Client: The target is thioredoxin from Gammaproteobacteria, with this sequence: MNTILDNPQIYSVSLDDFEQKVIEASRQRPVLVDLWADWCSPCIVIAPILSQVIAGFEGRVALAKVEVDEEDNMKLAGRYKVRGFPTVILFQNGEEKARFSGAQPASFINNFIQENAEF

The starting nanobody is: EVQLQESGGGLVQAGGSLRLSCAASGSIFSDNVMGWYRQAPGKQREVVAVIISDGSTEYVDSVKGRFTISRDNAKNTVYLQMNSLKPEDTAVYYCNVLYMDDLDRQEWGKGTLVTVSS

This is the structural model for those sequences.
Amino acid sequence: MNTILDNPQIYSVSLDDFEQKVIEASRQRPVLVDLWADWCSPCIVIAPILSQVIAGFEGRVALAKVEVDEEDNMKLAGRYKVRGFPTVILFQNGEEKARFSGAQPASFINNFIQENAEF
Amino acid sequence: EVQLQESGGGLVQAGGSLRLSCAASGSIFSDNVMGWYRQAPGKQREVVAVIISDGSTEYVDSVKGRFTISRDNAKNTVYLQMNSLKPEDTAVYYCNVLYMDDLDRQEWGKGTLVTVSS
């Protein structure tokens, strides 16, 4: 089995593996981080929209989902100074490139990625 | 214009099941998000589950594994299968449609009451 082919496009991330699955992973392809909470209705609404947009990039962009009320993940919200949910942050080459907050339509998210990521 | 009509609400004992239906009349765009929300007395309306036109779904954690949202695009109908019902599921359930290109554009049903007795 080829481990390169097992690199999923959408996956969960916690504080413990954030460096590997987001920061270092963003050196191979852009990583979109979705910081969300279960009590956050806009977070629930945007989730399938994000998944559909990411599928359209056919593996060229990854989506890392961080549920902030799980484990110690609220420390990531603090580290990145997140003030509301959902907050979506684009990482590339180990660095934050851009972010947006709140539920957004598919066209907005697609343009956000296209304008802020380098392909 | 789309009009939404819910059905299937009622009184059920804890542990029971109900299936909600929401029929949309009028023109409905294929690129939409349909969903179920609920509002318990004295609380704000909250999302329960959403489904987009390609069938992708998301649920609030409190209903995962118990509720299933589905849609029949040919009938312009969305369903909520509710299993293992608990008294805390008691609420008015609302059907909603909103559009992928304009999330502020949405239509609401009138609601259907679900009461779960202990």
């Amino acid at each position: 089995m080829n481990t390169i082919l097992d690199n999923p496009q959408i996956y969960s991330v916690s504080l413990d593996d954030f460096e590997q699955k987001v920061i270092e992973a963003s050196r191979q392809r852009p990583v979109l981080v979705d910081l969300w909470a279960d009590w956050c209705s806009p977070c629930i609404v945007i989730a399938p929209i994000l998944s559909q947009v990411i599928a359209g990039f056919e593996g060229r962009v990854a989506l890392a989902k961080v549920e902030v009320d799980e484990e110690d993940n609220m420390k990531l919200a603090g580290r990145y100074k997140v003030r509301g949910f959902p907050t979506v942050i684009l990482f590339q080459n180990g660095e934050e490139k851009a972010r947006f907050s709140g539920a957004q339509p598919a066209s907005f998210i697609n343009n956000f990625i296209q304008e802020n990521a380098e392909f | 214009e789309v009009q939404l009509q819910e059905s299937g609400g009622g009184l059920v004992q804890a542990g029971g099941s109900l299936r909600l239906s929401c029929a949309a009349s009028g023109s409905i765009f294929s690129d939409n998000v349909m969903g179920w929300y609920r509002q318990a007395p004295g609380k704000q309306r909250e999302v329960v589950a959403v489904i987009i036109s390609d069938g992708s779904t998301e649920y609030v954690d409190s209903v995962k594994g118990r509720f299933t949202i589905s849609r029949d695009n040919a009938k312009n109908t969305v369903y909520l299968q509710m299993n293992s019902l608990k008294p805390e599921d008691t609420a008015v359930y609302y059907c909603n449609v909103l559009y992928m290109d304009d999330l502020d554009r949405q239509e609401w049903g009138k609601g259907t009451l679900v009461t779960v007795s202990s």

Consultant: All structures and binding effects discussed here are computed predictions, not laboratory measurements.

Client: What happens with V50N and I52V together in the binder's CDR2?

Consultant: The design ranks far lower, so the starting sequence remains our template. There, Val50 rests against the target's Ile44, Val45 and Pro48, and Ile52 against its Pro48 and Gln52. The mutant has no reliable predicted placement. Adding polarity and trimming a side chain probably spoil the fit to this largely nonpolar helix, though the two effects cannot be separated.

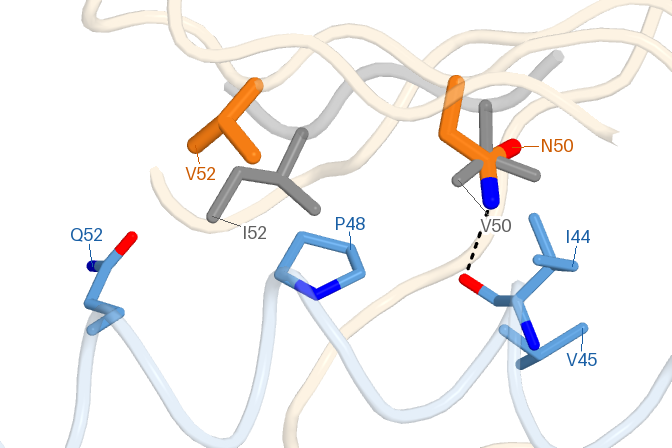
V50N and I52V, with old side chains in gray, new ones in orange, and target residues Ile44, Val45, Pro48 and Gln52 in blue. Here and below, any dashes link polar atoms that lie close in one sampled model; the text follows the consensus of the predictions, so the two can differ.

Client: How about L98M in CDR3?

Consultant: It is predicted to be beneficial and joins the template. Leu98 only grazes the target's Val45, whereas Met98 settles against it. Methionine's flexible, unbranched chain may reach this hydrophobic spot more easily.

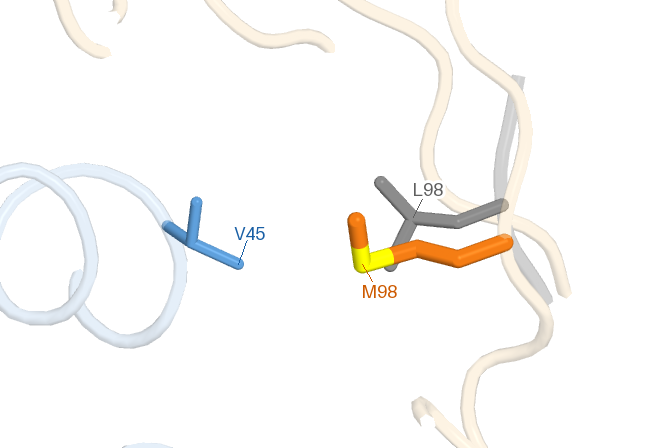
L98M beside target Val45.

Client: And S56I in CDR2?

Consultant: This ranks higher and is carried forward. Ser56 hardly reaches the target's Pro48, while Ile56 lies against its Pro48, Ser51 and Gln52. Covering more of the helix plausibly outweighs a new, potentially repulsive approach of binder Asp61 to target Glu70.

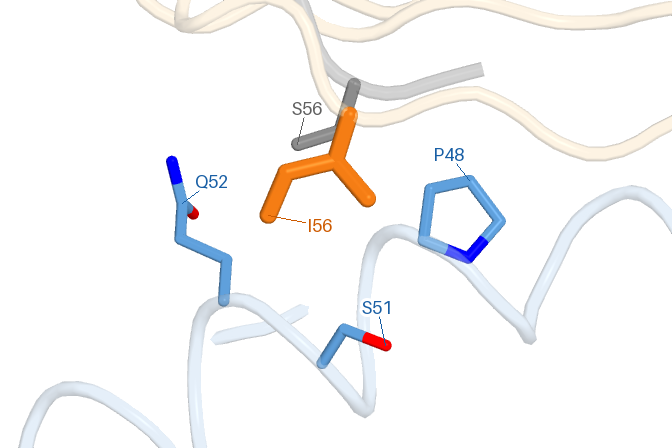
S56I with target Pro48, Ser51 and Gln52.

Client: What does I52E do?

Consultant: It is predicted to be strongly deleterious. Ile52 covers the target's Pro48 and Gln52, but with glutamate no dependable complex emerges. Burying a charge against the proline ring would likely be costly.

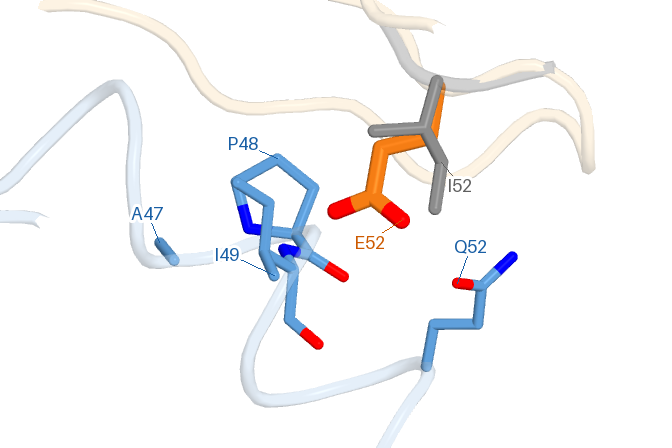
I52E overlaid on the template's pose, with target Ala47, Pro48, Ile49 and Gln52.

Client: What about Q106N in CDR3?

Consultant: The prediction is neutral, and the template keeps Gln106. Neither amide side chain makes lasting contact with the target, so shortening it appears to matter little.

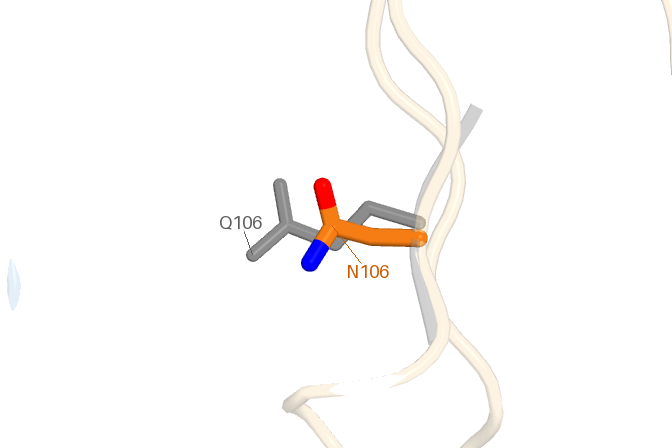
Q106N, with no target residue near enough to draw.

Client: How does T57V in CDR2 fare?

Consultant: It ranks lower. Thr57 just brushes the target's Pro48, and valine has no consistent contact. Elsewhere, binder Val47 and Asp54 lose their hydrogen bonds to target Ser41 and Gln52, and binder Val50 leaves target Val45. Replacing the hydroxyl with a methyl may disturb how the loop sits.

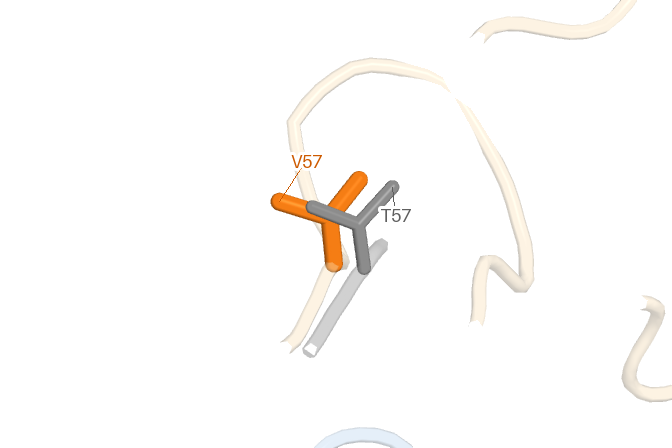
T57V, with no target residue close enough to show.

Client: And Y59S, further along CDR2?

Consultant: It ranks about level with the template and is not adopted. Tyrosine and serine both merely skim the target's Asp38 and Ile44, suggesting that the ring adds little to the interface.

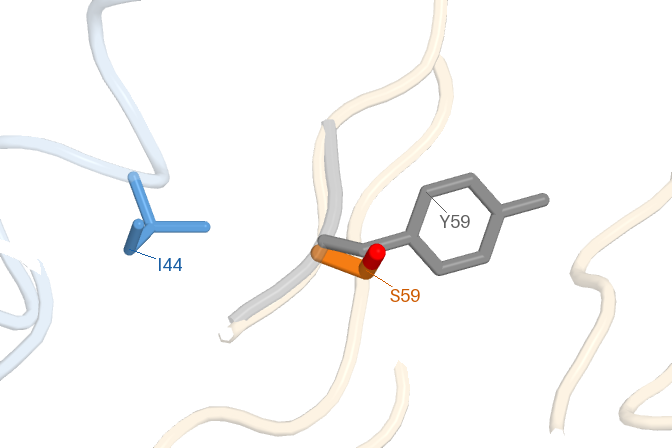
Y59S near target Ile44.

Client: What if D54E and Y59G are combined in that loop?

Consultant: The pair is predicted to be deleterious. Asp54 hydrogen-bonds to the target's Gln52, whereas Glu54 finds no stable partner. Binder Ile56 also slips off target Ser51 and Gln52, although binder Met100 gains contact with target Ala106. Gly59 keeps tyrosine's marginal contacts. The longer acid may miss its partner, or glycine may loosen the backbone; neither mutation is tested alone.

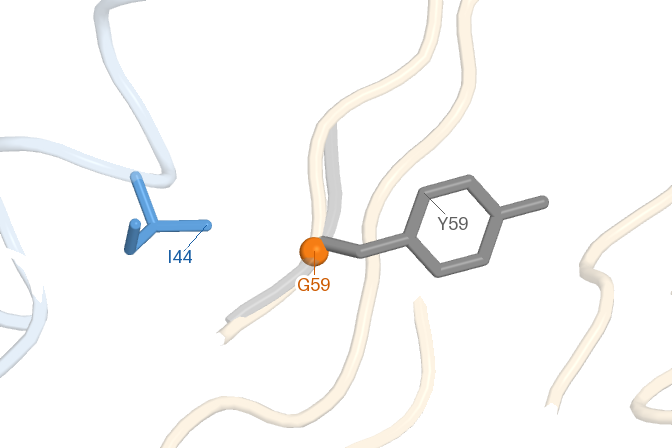
Y59G near target Ile44.

Client: What comes of L103V in CDR3?

Consultant: It ranks far lower. Leu103 spans the target's Ile49, Ala103, Gln104 and Pro105, bridging a helix and a loop. Valine retains only Pro105, so hydrophobicity without leucine's reach and shape seems insufficient.

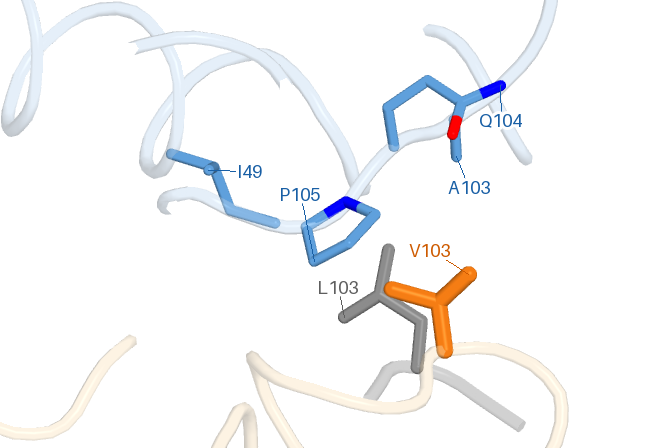
L103V with target Ile49, Ala103, Gln104 and Pro105.

Client: How about I52Y in CDR2 with D101M in CDR3?

Consultant: Together they are predicted to be strongly deleterious. In the template, Ile52 sits on the target's Pro48 and Gln52, and Asp101 lightly touches its Pro105. The mutant cannot be placed with confidence. Tyrosine may be too bulky against the helix, but D101M could also contribute.

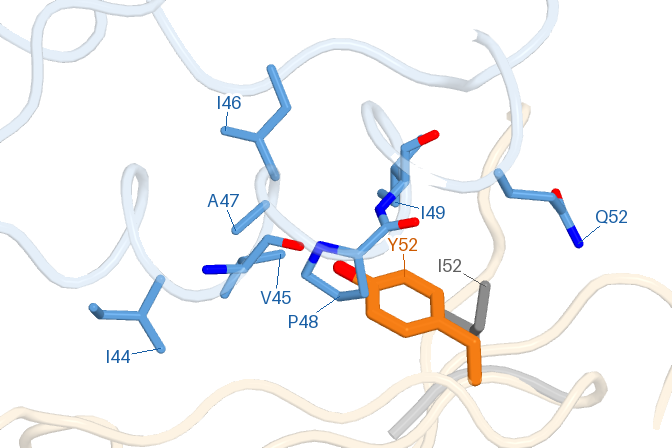
I52Y overlaid on the template's pose, with target Ile44 through Ile49 and Gln52.

Client: And I52A alone?

Consultant: That design falls far below the template. Alanine scarcely reaches the target's Pro48 and Gln52. Binder Val33 and Val50 lose their packing on target Ile49 and Val45, and binder Val47 loses its hydrogen bond to target Ser41. A new bond from binder Asp31 to target Gln52 does not compensate. Isoleucine's bulk seems to help seat the wider interface.

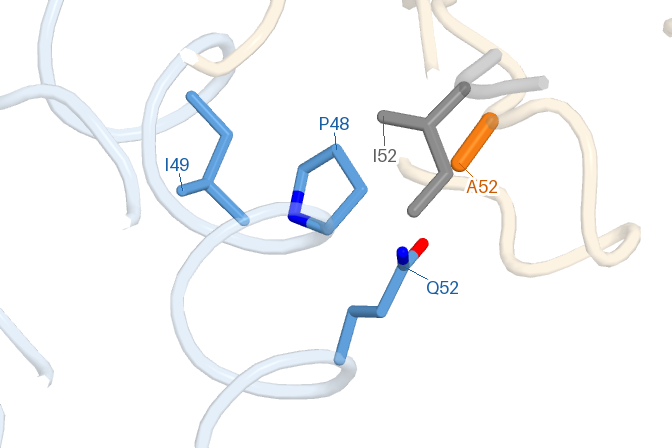
I52A with target Pro48, Ile49 and Gln52.

Client: What do V50L and L103F do together?

Consultant: They rank much lower. Leu50 keeps the target's Val45 and Pro48 but drops its Ile44, while Phe103 retains all of leucine's partners. Binder Val33 and Glu58 lose target Ile49 and Ile44, though binder Met100 gains target Ala106. The larger side chains may push neighbouring surfaces apart, but neither can be singled out.

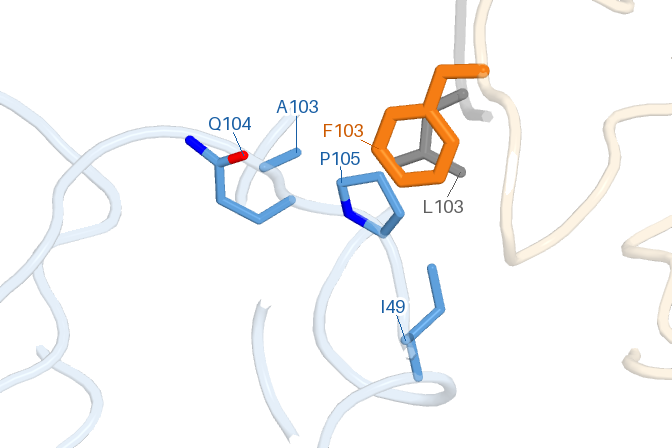
L103F with target Ile49, Ala103, Gln104 and Pro105.

Client: What about V33Y in CDR1 with L103H?

Consultant: The predicted effect is strongly deleterious. Val33 and Leu103 both lean on the target's Ile49, and their replacement leaves no trustworthy arrangement of the complex. Bigger, more polar rings probably suit that aliphatic patch poorly, although their separate effects are unknown.

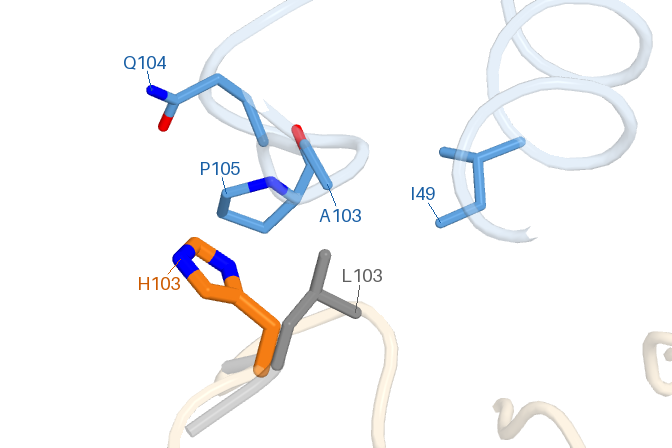
L103H overlaid on the template's pose, with target Ile49, Ala103, Gln104 and Pro105.

Client: How does M98W compare?

Consultant: It ranks far lower. Tryptophan presses on the target's Val45, which Met98 touches only lightly in the current template. However, binder Val47 and Met100 lose their backbone hydrogen bonds to target Ser41 and Ala106, and binder Leu103 leaves target Ile49. The large ring may act as a wedge, improving one contact at the expense of others.

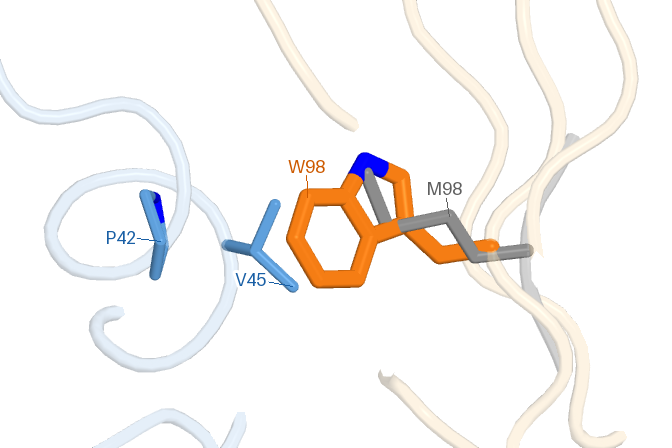
M98W with target Pro42 and Val45, the old binder overlaid on the new pose.

Client: And V33T?

Consultant: It is predicted to be deleterious. Threonine resembles valine in shape, yet contact with the target's Ile49 becomes faint, and the backbone bond between binder Met100 and target Ala106 disappears. A hydroxyl is presumably a poorer neighbour for isoleucine than a methyl.

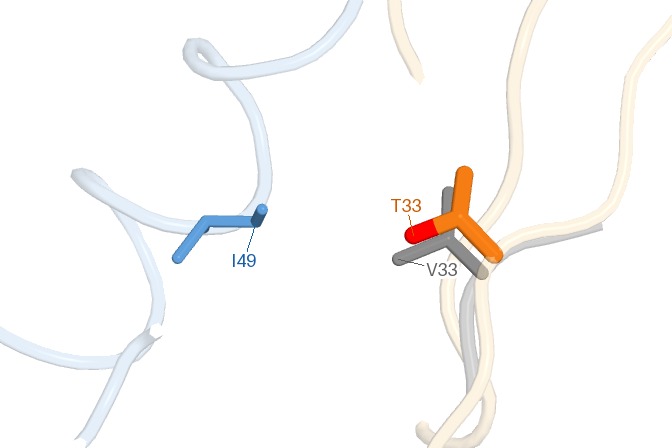
V33T beside target Ile49.

Client: What happens with F29S in CDR1 and E58N in CDR2?

Consultant: This design ranks higher and becomes the template. Neither Phe29 nor Ser29 engages the target consistently. Asn58 keeps glutamate's contacts with target Ile44 and Ala47, adds Pro48 and hydrogen-bonds to the Ile44 backbone, although binder Val50 loses Ile44. An amide can donate a hydrogen bond where a carboxylate cannot, which offers a plausible explanation, but the gain belongs to the pair.

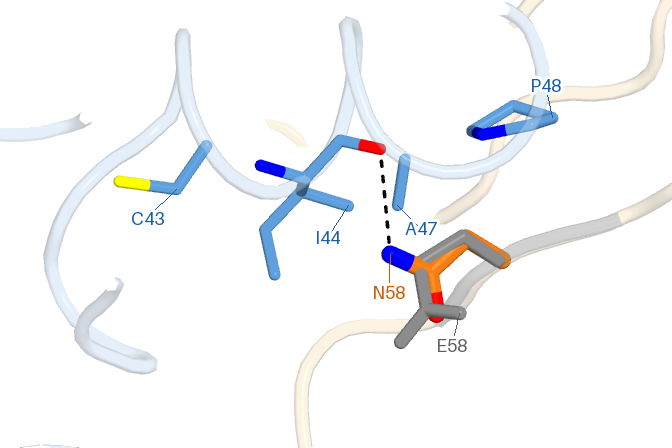
E58N with target Cys43, Ile44, Ala47 and Pro48.

Client: What about M100K in CDR3?

Consultant: It is predicted to be strongly deleterious. Met100 nestles against the target's Ile49 and Ala106 and shares a backbone hydrogen bond with the latter. Lysine only brushes target Pro105 and Ala106. Binder Asp54 also loses its bond to target Gln52, and binder Asn58 its contact with target Ala47. A charged tip probably cannot settle into this nonpolar site.

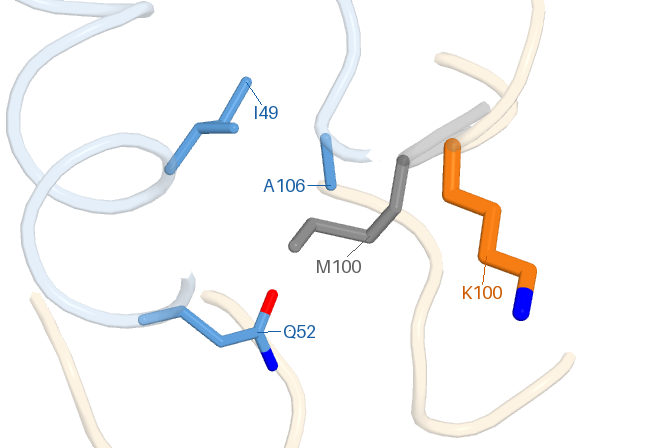
M100K with target Ile49, Gln52 and Ala106.

Client: And L103S?

Consultant: It ranks lower, so Leu103 stays. Serine holds none of leucine's contacts with the target's Ile49, Ala103, Gln104 and Pro105, probably for lack of reach. The contacts do not explain why valine fares worse still.

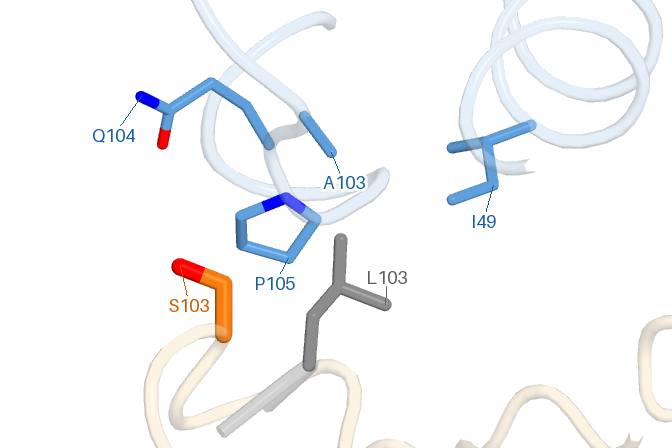
L103S with target Ile49, Ala103, Gln104 and Pro105.

Client: Which design is best overall?

Consultant: The one carrying F29S, S56I, E58N and L98M, which ranks far above the start and has a confidently predicted interface: EVQLQESGGGLVQAGGSLRLSCAASGSISSDNVMGWYRQAPGKQREVVAVIISDGITNYVDSVKGRFTISRDNAKNTVYLQMNSLKPEDTAVYYCNVMYMDDLDRQEWGKGTLVTVSS

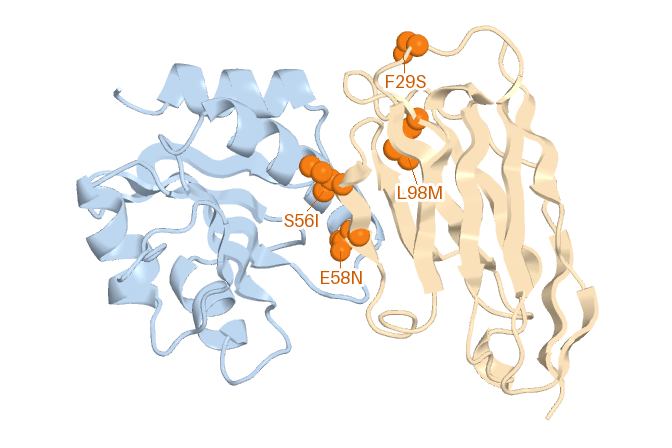
The final complex, with the target in pale blue, the binder in pale orange and the side chains changed by F29S, S56I, E58N and L98M as orange spheres.

Client: What does this target want from a binder?

Consultant: The predictions favor closely fitted, nonpolar side chains along the target's helix from Ile44 to Gln52. On the binder, that means Val33, Val50, Ile52, Ile56 and a flexible Met98, with Met100 and Leu103 linking the target's Ile49 to its stretch from Ala103 to Ala106.

Around that core, they favor short polar side chains that make hydrogen bonds: binder Asp54 to target Gln52, Asn58 to the target's Ile44 backbone and, in the final design, Asp101 to target Ser107. Backbone bonds also join binder Val47, Asp61 and Met100 to target Ser41, Asp38 and Ala106, respectively. The binder's Thr57 seems to help indirectly, while its positions 59 and 106 tolerate serine and asparagine.

The predictions argue against burying charge at binder positions 52 and 100, adding polarity at 33, shortening 52 or 103, and placing a bulky ring at 98. Designs with rings at 33, 52 or 103 also rank far lower, though each carries a second mutation.